Student: How can a small protein grip a site that mixes greasy side chains with charges of both signs, spread over helices and loops?

Tutor: It has to cover the nonpolar patches without stranding charged groups away from water or a partner. Our target is an AbiEi antitoxin, a transcriptional regulator from Actinoplanes. All structures and binding effects here are computed, with no experimental measurements.

Student: The target sequence is: MAQLDETTRRQHGVVTRQQALQGGISADVLHRRVRTGRWQRLMPGIYATFSGRPPPAAARWAAILYSGPGAMLCHRSAAEEAGLAEPGPGAVHVLIPERRRVRPASGVVVHRSRHAKARRHPHRRPPQTRLEETVLDLASASADAEEALHWITTACARRLTTPDRIAHALQRRTRLARRREVTAVLANAAGHTSALPRWPTVSADLR

The starting minibinder is: MKKPALIVGIRKKKGNKLSIRADGERVTVEKKDFEEYLKEKLKELGVEPDEVEVKVEKVKGIIYLFLFTDKEVKRRR

Structure prediction before any mutation:
Amino acid sequence: MAQLDETTRRQHGVVTRQQALQGGISADVLHRRVRTGRWQRLMPGIYATFSGRPPPAAARWAAILYSGPGAMLCHRSAAEEAGLAEPGPGAVHVLIPERRRVRPASGVVVHRSRHAKARRHPHRRPPQTRLEETVLDLASASADAEEALHWITTACARRLTTPDRIAHALQRRTRLARRREVTAVLANAAGHTSALPRWPTVSADLR
Amino acid sequence: MKKPALIVGIRKKKGNKLSIRADGERVTVEKKDFEEYLKEKLKELGVEPDEVEVKVEKVKGIIYLFLFTDKEVKRRR
Repeated sequence: MAQLDETTRRQHGVVTRQQALQGGISADVLHRRVRTGRWQRLMPGIYATFSGRPPPAAARWAAILYSGPGAMLCHRSAAEEAGLAEPGPGAVHVLIPERRRVRPASGVVVHRSRHAKARRHPHRRPPQTRLEETVLDLASASADAEEALHWITTACARRLTTPDRIAHALQRRTRLARRREVTAVLANAAGHTSALPRWPTVSADLR
Repeated sequence: MKKPALIVGIRKKKGNKLSIRADGERVTVEKKDFEEYLKEKLKELGVEPDEVEVKVEKVKGIIYLFLFTDKEVKRRR
């Protein structure tokens, strides 16, 4: 029970059926808690240990647990966790290993990669892609170049990562939409050693 | 020193307007107001315009300004 309580707390009140059973909750007790409204079933095999609408953190954990071992937040969901994007009401994006298949679930968008393990942030909880990978995923998935470059410049401007770290991650990708544009912005965001013009020159360029 | 204090993305719009992205925010201003907008953004960082060096890069119809300063800047989180 103490181990289950800690697991539940770490997962923001969400557990799998297996975690509950392993923690000493019998199938009968689990079903009774759901029937009486103390617990609720969020997805097949995934339960909230509380009633009412799950908070965003609980919803994210539910999607991760539903997606199985090695699953992690990615794209917009990872961006929200890292402070790169404002929280919003959209679906939870999860990344899983390429060979895994997961039944579709409402509110969950599943992404697959043969590089999933390598893209995982080593320390952050909940499990999520490294920020540099998150930025590149968002840039690649963007509707146009302006949106793609927005993710890169915002991440650098907020000091959440650096142009060099993003460039390093980019070198390890064989394919990225808008690679040329991303590369150009990263090179400039990393700075220069040559003399640069002062402010008044900038106004002329905009006329 | 080599890290930009501010990165500004600018797209020209019809009617002498500019769509500006800076620090994750987007605003639309008249071209005539752009200089004042940028001065206000620099003031938020504690930097005067004459303390700033600029690199300009045009990518896919967007004008990027990379603004550099030797001064310590105030940062938003």

So positions up to 77 below are the binder's, and those above 140 are the target's. What about Y64R+F66Q? Y64 lies against L149, T153 and V185, and F66, on the same strand, against V185, N188 and A189.

Tutor: This is predicted to weaken binding, and no reliable pose emerges. Polar groups probably cover that largely nonpolar patch poorly, though either change could be responsible.

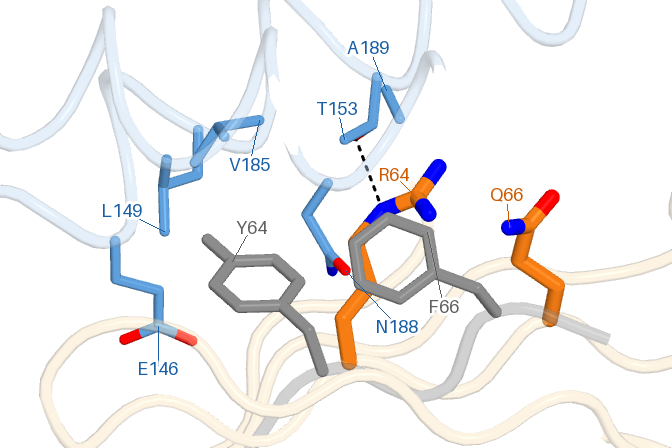
Y64R+F66Q near L149, T153, V185 and A189, with old side chains gray, new ones orange and target residues blue. The close-ups each come from a single predicted structure, whose polar contacts are dashed; only those that persist from model to model count as bonds in the text.

Student: And F34V+L38Y+K60W? In the helix, F34 touches L206 and L38 touches W199, while loop residue K60 meets A145 and pairs with E181.

Tutor: Predicted binding is reduced, and the placement is uncertain. Losing a salt bridge and reshaping two nonpolar contacts could each contribute.

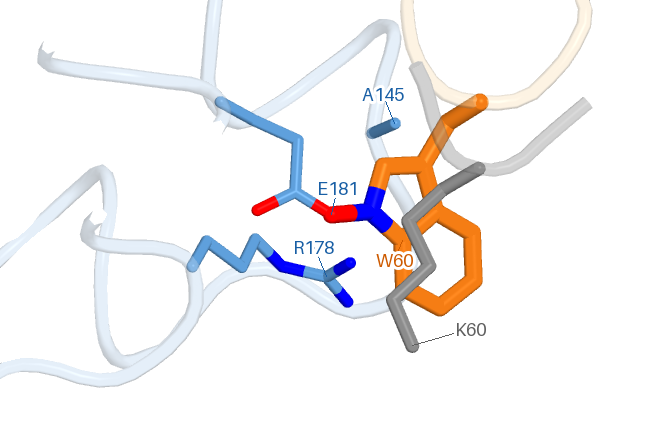
K60W beside A145, R178 and E181.

Student: What of K2E+R21L? K2 grazes A190 and G191, and R21, on a strand, hydrogen-bonds to H150.

Tutor: The modelled interface deteriorates, leaving no dependable pose. Leucine's side chain cannot make that hydrogen bond, which may be part of the reason.

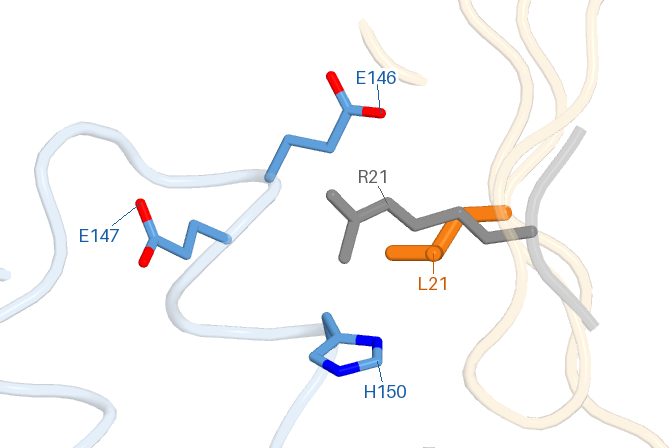
R21L beside E146, E147 and H150.

Student: How about G24S+E53K+V59I? G24, in a loop, brushes H150, T154 and R158. Along one strand, E53 rests on L196 and R198, and V59 on L149 and E181.

Tutor: Predicted binding is improved, making this the best design so far. K53 hydrogen-bonds to the S194 backbone, the larger I59 also reaches A184 and V185, and S24 only skims R158. Either of the first two might explain the gain.

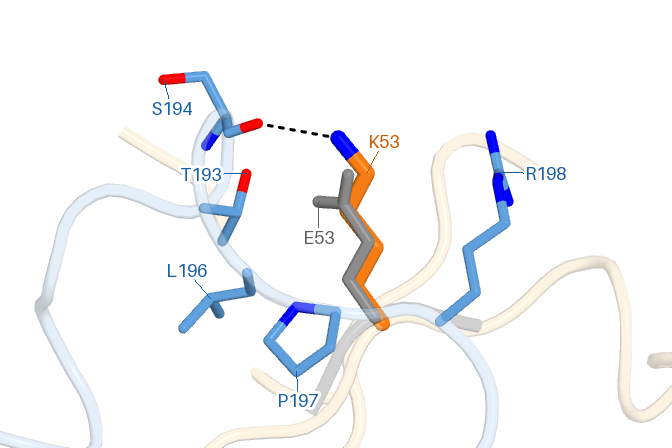
E53K among S194, L196, P197 and R198.

Student: What does L18M do? L18 sits on a strand, against L206.

Tutor: It is predicted to weaken binding sharply, with no trustworthy pose. Both residues are nonpolar, so leucine's branched shape may matter, perhaps for the binder's own fold.

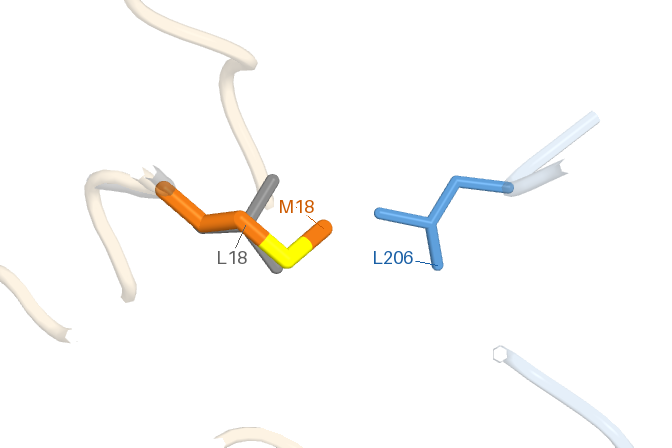
L18M near L206, with the variant laid onto the earlier pose.

Student: And E51I+F66H+R76N? Loop residues E51 and R76 have little or no target contact, while F66 covers V185, N188 and A189.

Tutor: Predicted binding is greatly reduced, and the binder finds no clear position. The smaller, more polar ring at 66 is a suspect, but it is not tested alone.

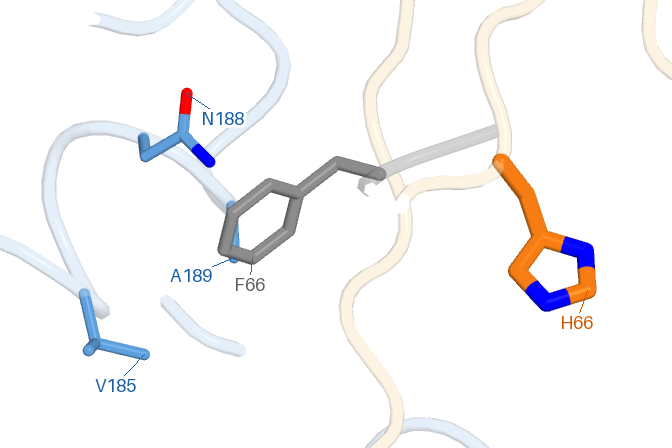
F66H beside V185, N188 and A189.

Student: What about K2P? In the best design so far, this loop lysine leans on T193.

Tutor: The modelled interface improves, and the change stays. P2 has no lasting target contact, although V54 now meets W199 and F68 meets A189. Proline may help by stiffening the chain's start; its own contacts offer no explanation.

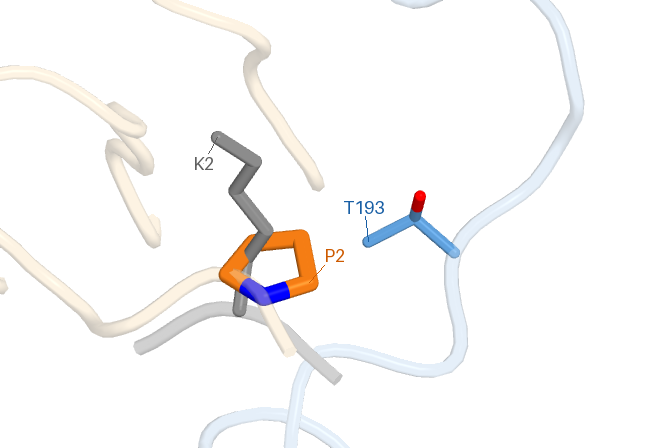
K2P near T193.

Student: And K3E? K3 lies against R159, one positive charge beside another.

Tutor: Predicted binding is much reduced. E3 does form a salt bridge with R159 and touches T162 and P163, but R21 loses its hydrogen bond to H150, and R11 and P49 lose packing. The local gain may come at the cost of fit elsewhere.

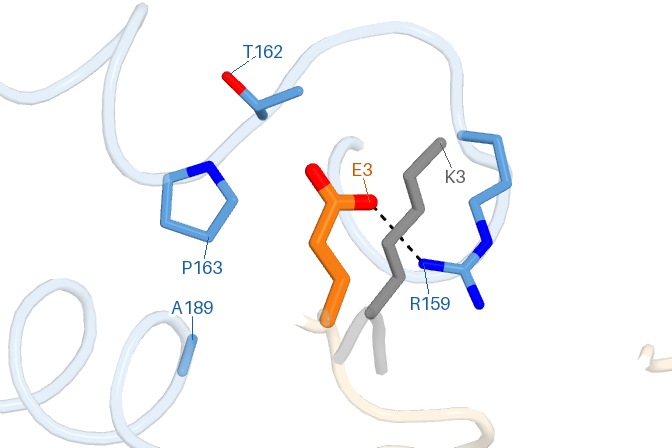
K3E near R159, T162 and P163.

Student: How does K12P+I59L fare? K12, on a strand, touches L206 and hydrogen-bonds to the R207 backbone. I59 contacts E181, A184 and V185.

Tutor: The modelled interface deteriorates badly. P12 loses hold of the target, and L59 trades E181 for L149. Proline lacks a backbone NH and may disturb the strand, though leucine could share the blame.

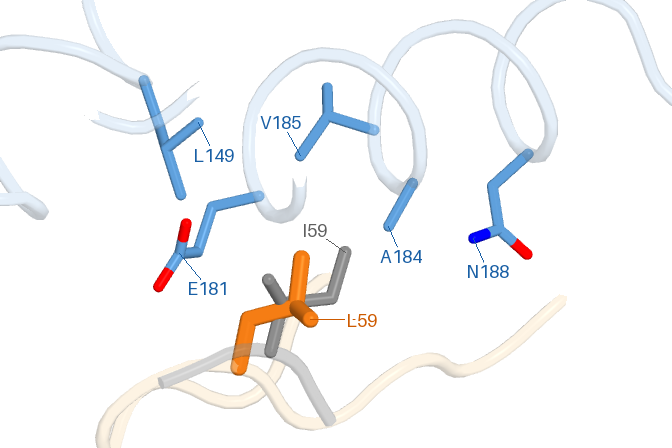
I59L among L149, E181, A184 and V185.

Student: What of K3F+I59M, with K3 still beside R159 and I59 on E181, A184 and V185?

Tutor: The pair is predicted to weaken binding greatly, and no convincing pose appears. Flexible methionine may fit less well than isoleucine, or the ring may crowd the loop.

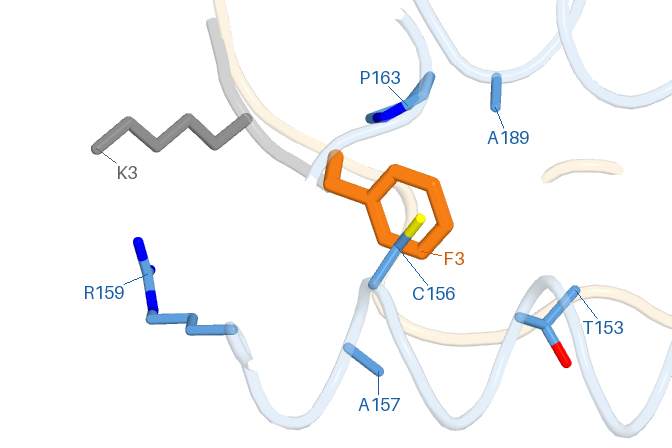
K3F near A157, R159 and P163.

Student: And D23N+K55L? Loop residue D23 pairs with R158 and bonds to H150 through its backbone, while K55, on a strand, rests on N188.

Tutor: Predicted binding is strongly reduced, with the pose unresolved. Neutral asparagine gives up the salt bridge, and leucine offers N188 no polar partner. Either could matter.

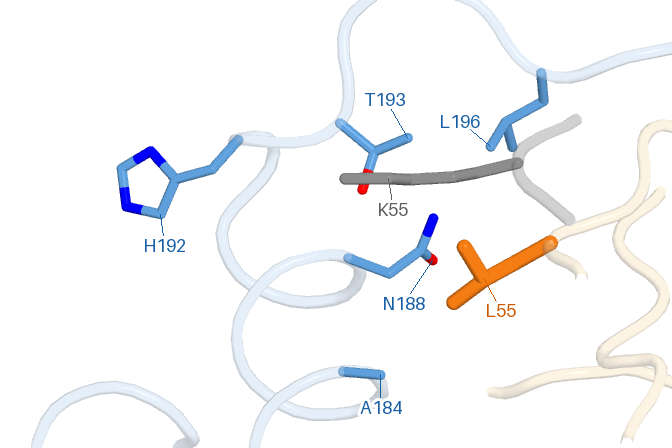
K55L near N188, T193 and L196.

Student: What about I10L+F66A? Strand residue I10 touches L206, and F66 spans V185, N188 and A189.

Tutor: The modelled interface deteriorates severely and has no settled arrangement. Alanine probably leaves the ring's space empty, although I10L may contribute.

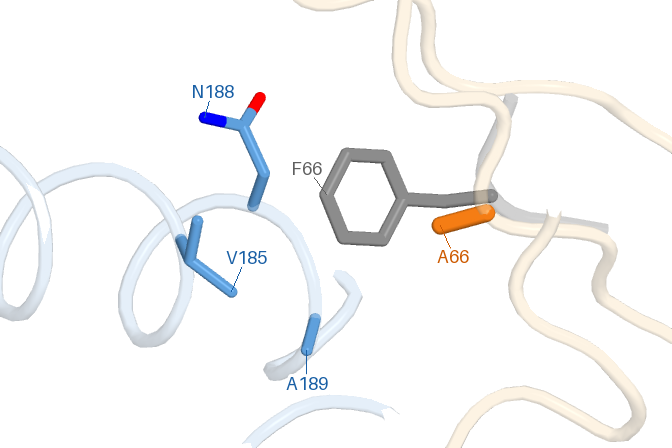
F66A near V185, N188 and A189, with the variant laid onto the earlier pose.

Student: And K3E+P4A? K3 sits against R159, and P4 hydrogen-bonds to it through the backbone.

Tutor: This is predicted to strengthen binding, so both changes carry forward. E3 bonds to R159 through its backbone and packs on T162 and P163. A4 keeps the R159 bond and adds a backbone bond with A189, while P2 gains one with G191. Since K3E alone fares poorly, P4A makes the difference here, plausibly by supplying the backbone NH that proline lacks.

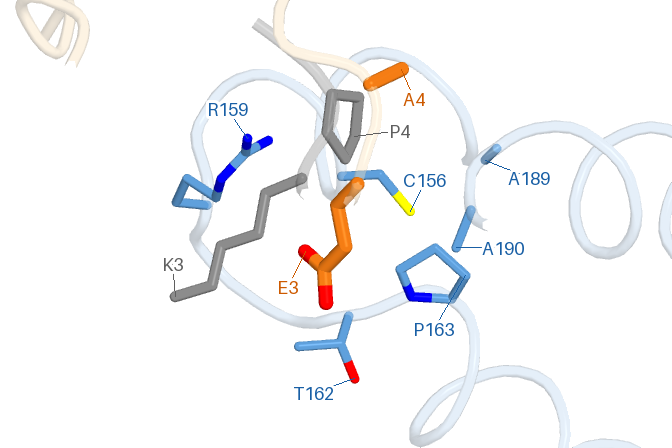
K3E+P4A near R159, T162, P163 and A189.

Student: How about K53E+K55H? K53 hydrogen-bonds to the backbone of T193 and S194, and K55 lies along N188 and L196.

Tutor: Predicted binding is reduced by a wide margin, without a credible pose. Glutamate cannot donate hydrogen bonds to backbone carbonyls as lysine can, and histidine has less reach. Their effects cannot be separated.

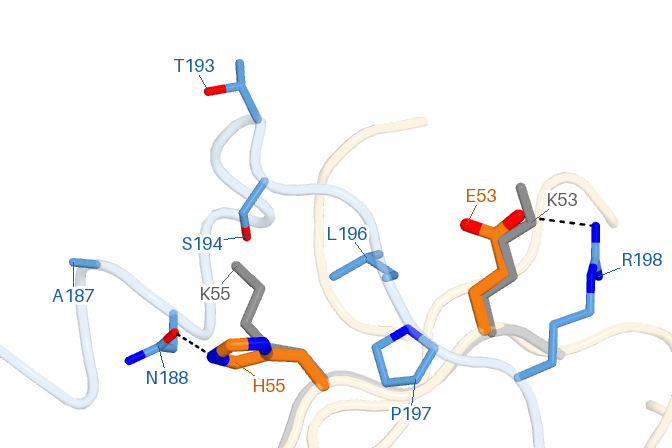
K53E+K55H near N188, T193, S194 and L196.

Student: What does P49L+E57K do? P49, in a loop, touches W199, and E57, on a strand, touches N188.

Tutor: The modelled interface improves, giving a new best design so far. Both keep their partners. F34 gains contact with W199 as K39 and L42 lose it. Leucine may suit the tryptophan better, but the contacts do not settle the cause.

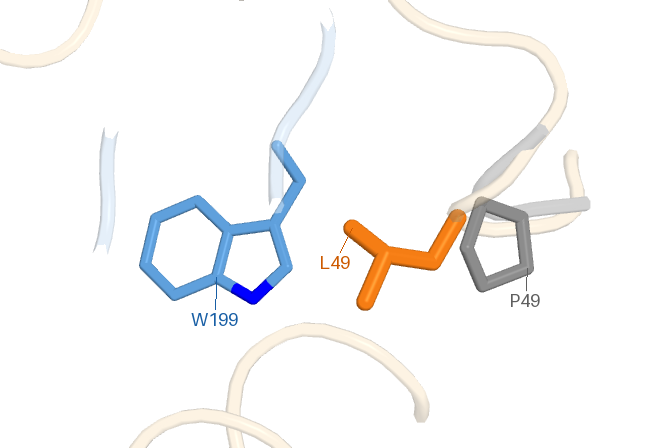
P49L beside W199.

Student: And R11Q+R21K? These strand arginines pair with E146 and E147 respectively, and R21 also hydrogen-bonds to H150.

Tutor: This is predicted to weaken binding substantially. Q11 makes no steady contact, and K21 shifts to D144 and E146. The D23 bridge to R158 and backbone bonds to R159 also vanish, suggesting that one or both arginines help position the binder.

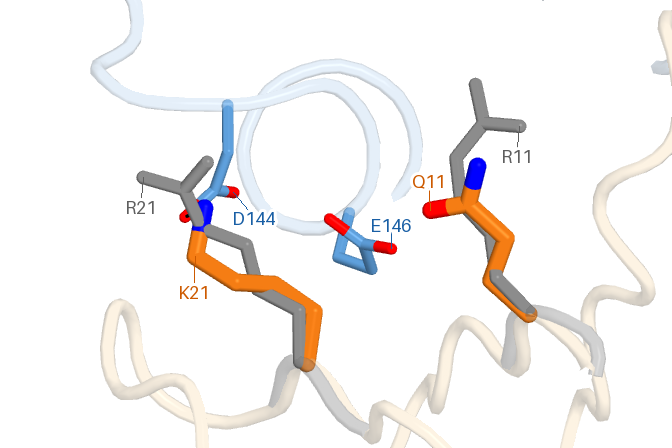
R11Q+R21K near D144 and E146, with the old binder laid onto the new pose.

Student: What of F34P+F66E? F34 now rests on W199, and F66 on V185, N188 and A189.

Tutor: Predicted binding is heavily reduced, and no pose is reliable. Proline may disrupt the helix, while glutamate would put a charge on a mostly nonpolar patch.

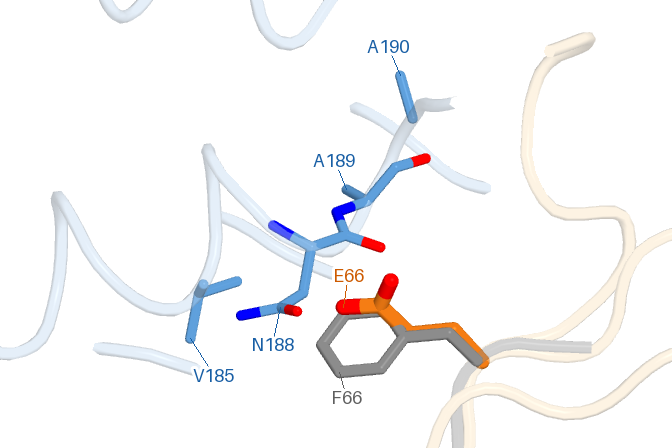
F66E near V185, N188 and A189, with the variant laid onto the earlier pose.

Student: Which design comes out best overall?

Tutor: The one carrying K2P+K3E+P4A+G24S+P49L+E53K+E57K+V59I. Its modelled interface is confident, and its predicted binding is far better than the starting design's.

Its sequence is: MPEAALIVGIRKKKGNKLSIRADSERVTVEKKDFEEYLKEKLKELGVELDEVKVKVKKIKGIIYLFLFTDKEVKRRR

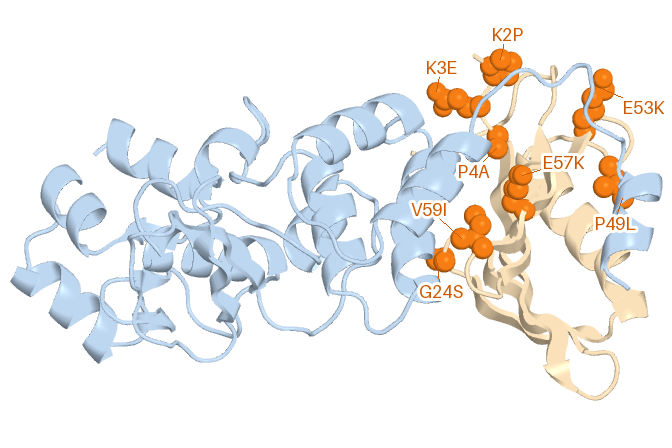
The final complex, with the target pale blue, the binder pale orange and the changed side chains as orange spheres.

Student: So what does this target want from a binder?

Tutor: The predictions favor nonpolar cover along the target's helices: I59, Y64 and F66 over L149, T153, V185 and A189. Every candidate replacing F66 fares worse, though always with other changes present. F34, L38, L49 and V54 supply similar cover around W199.

Around these patches, they favor matched charges: R11 and R26 with E146, R21 with E147, K60 with E181, and D23 with R158. K53 offers a donor to the target's loop backbone. E3 suits R159 when accompanied by A4, and P2 is favored just before them.

They argue against small or polar residues at 66, methionine at 18, giving up established salt bridges, and proline within a strand or helix. Even a new salt bridge can accompany weaker predicted binding, so judge each change by the fit of the whole interface.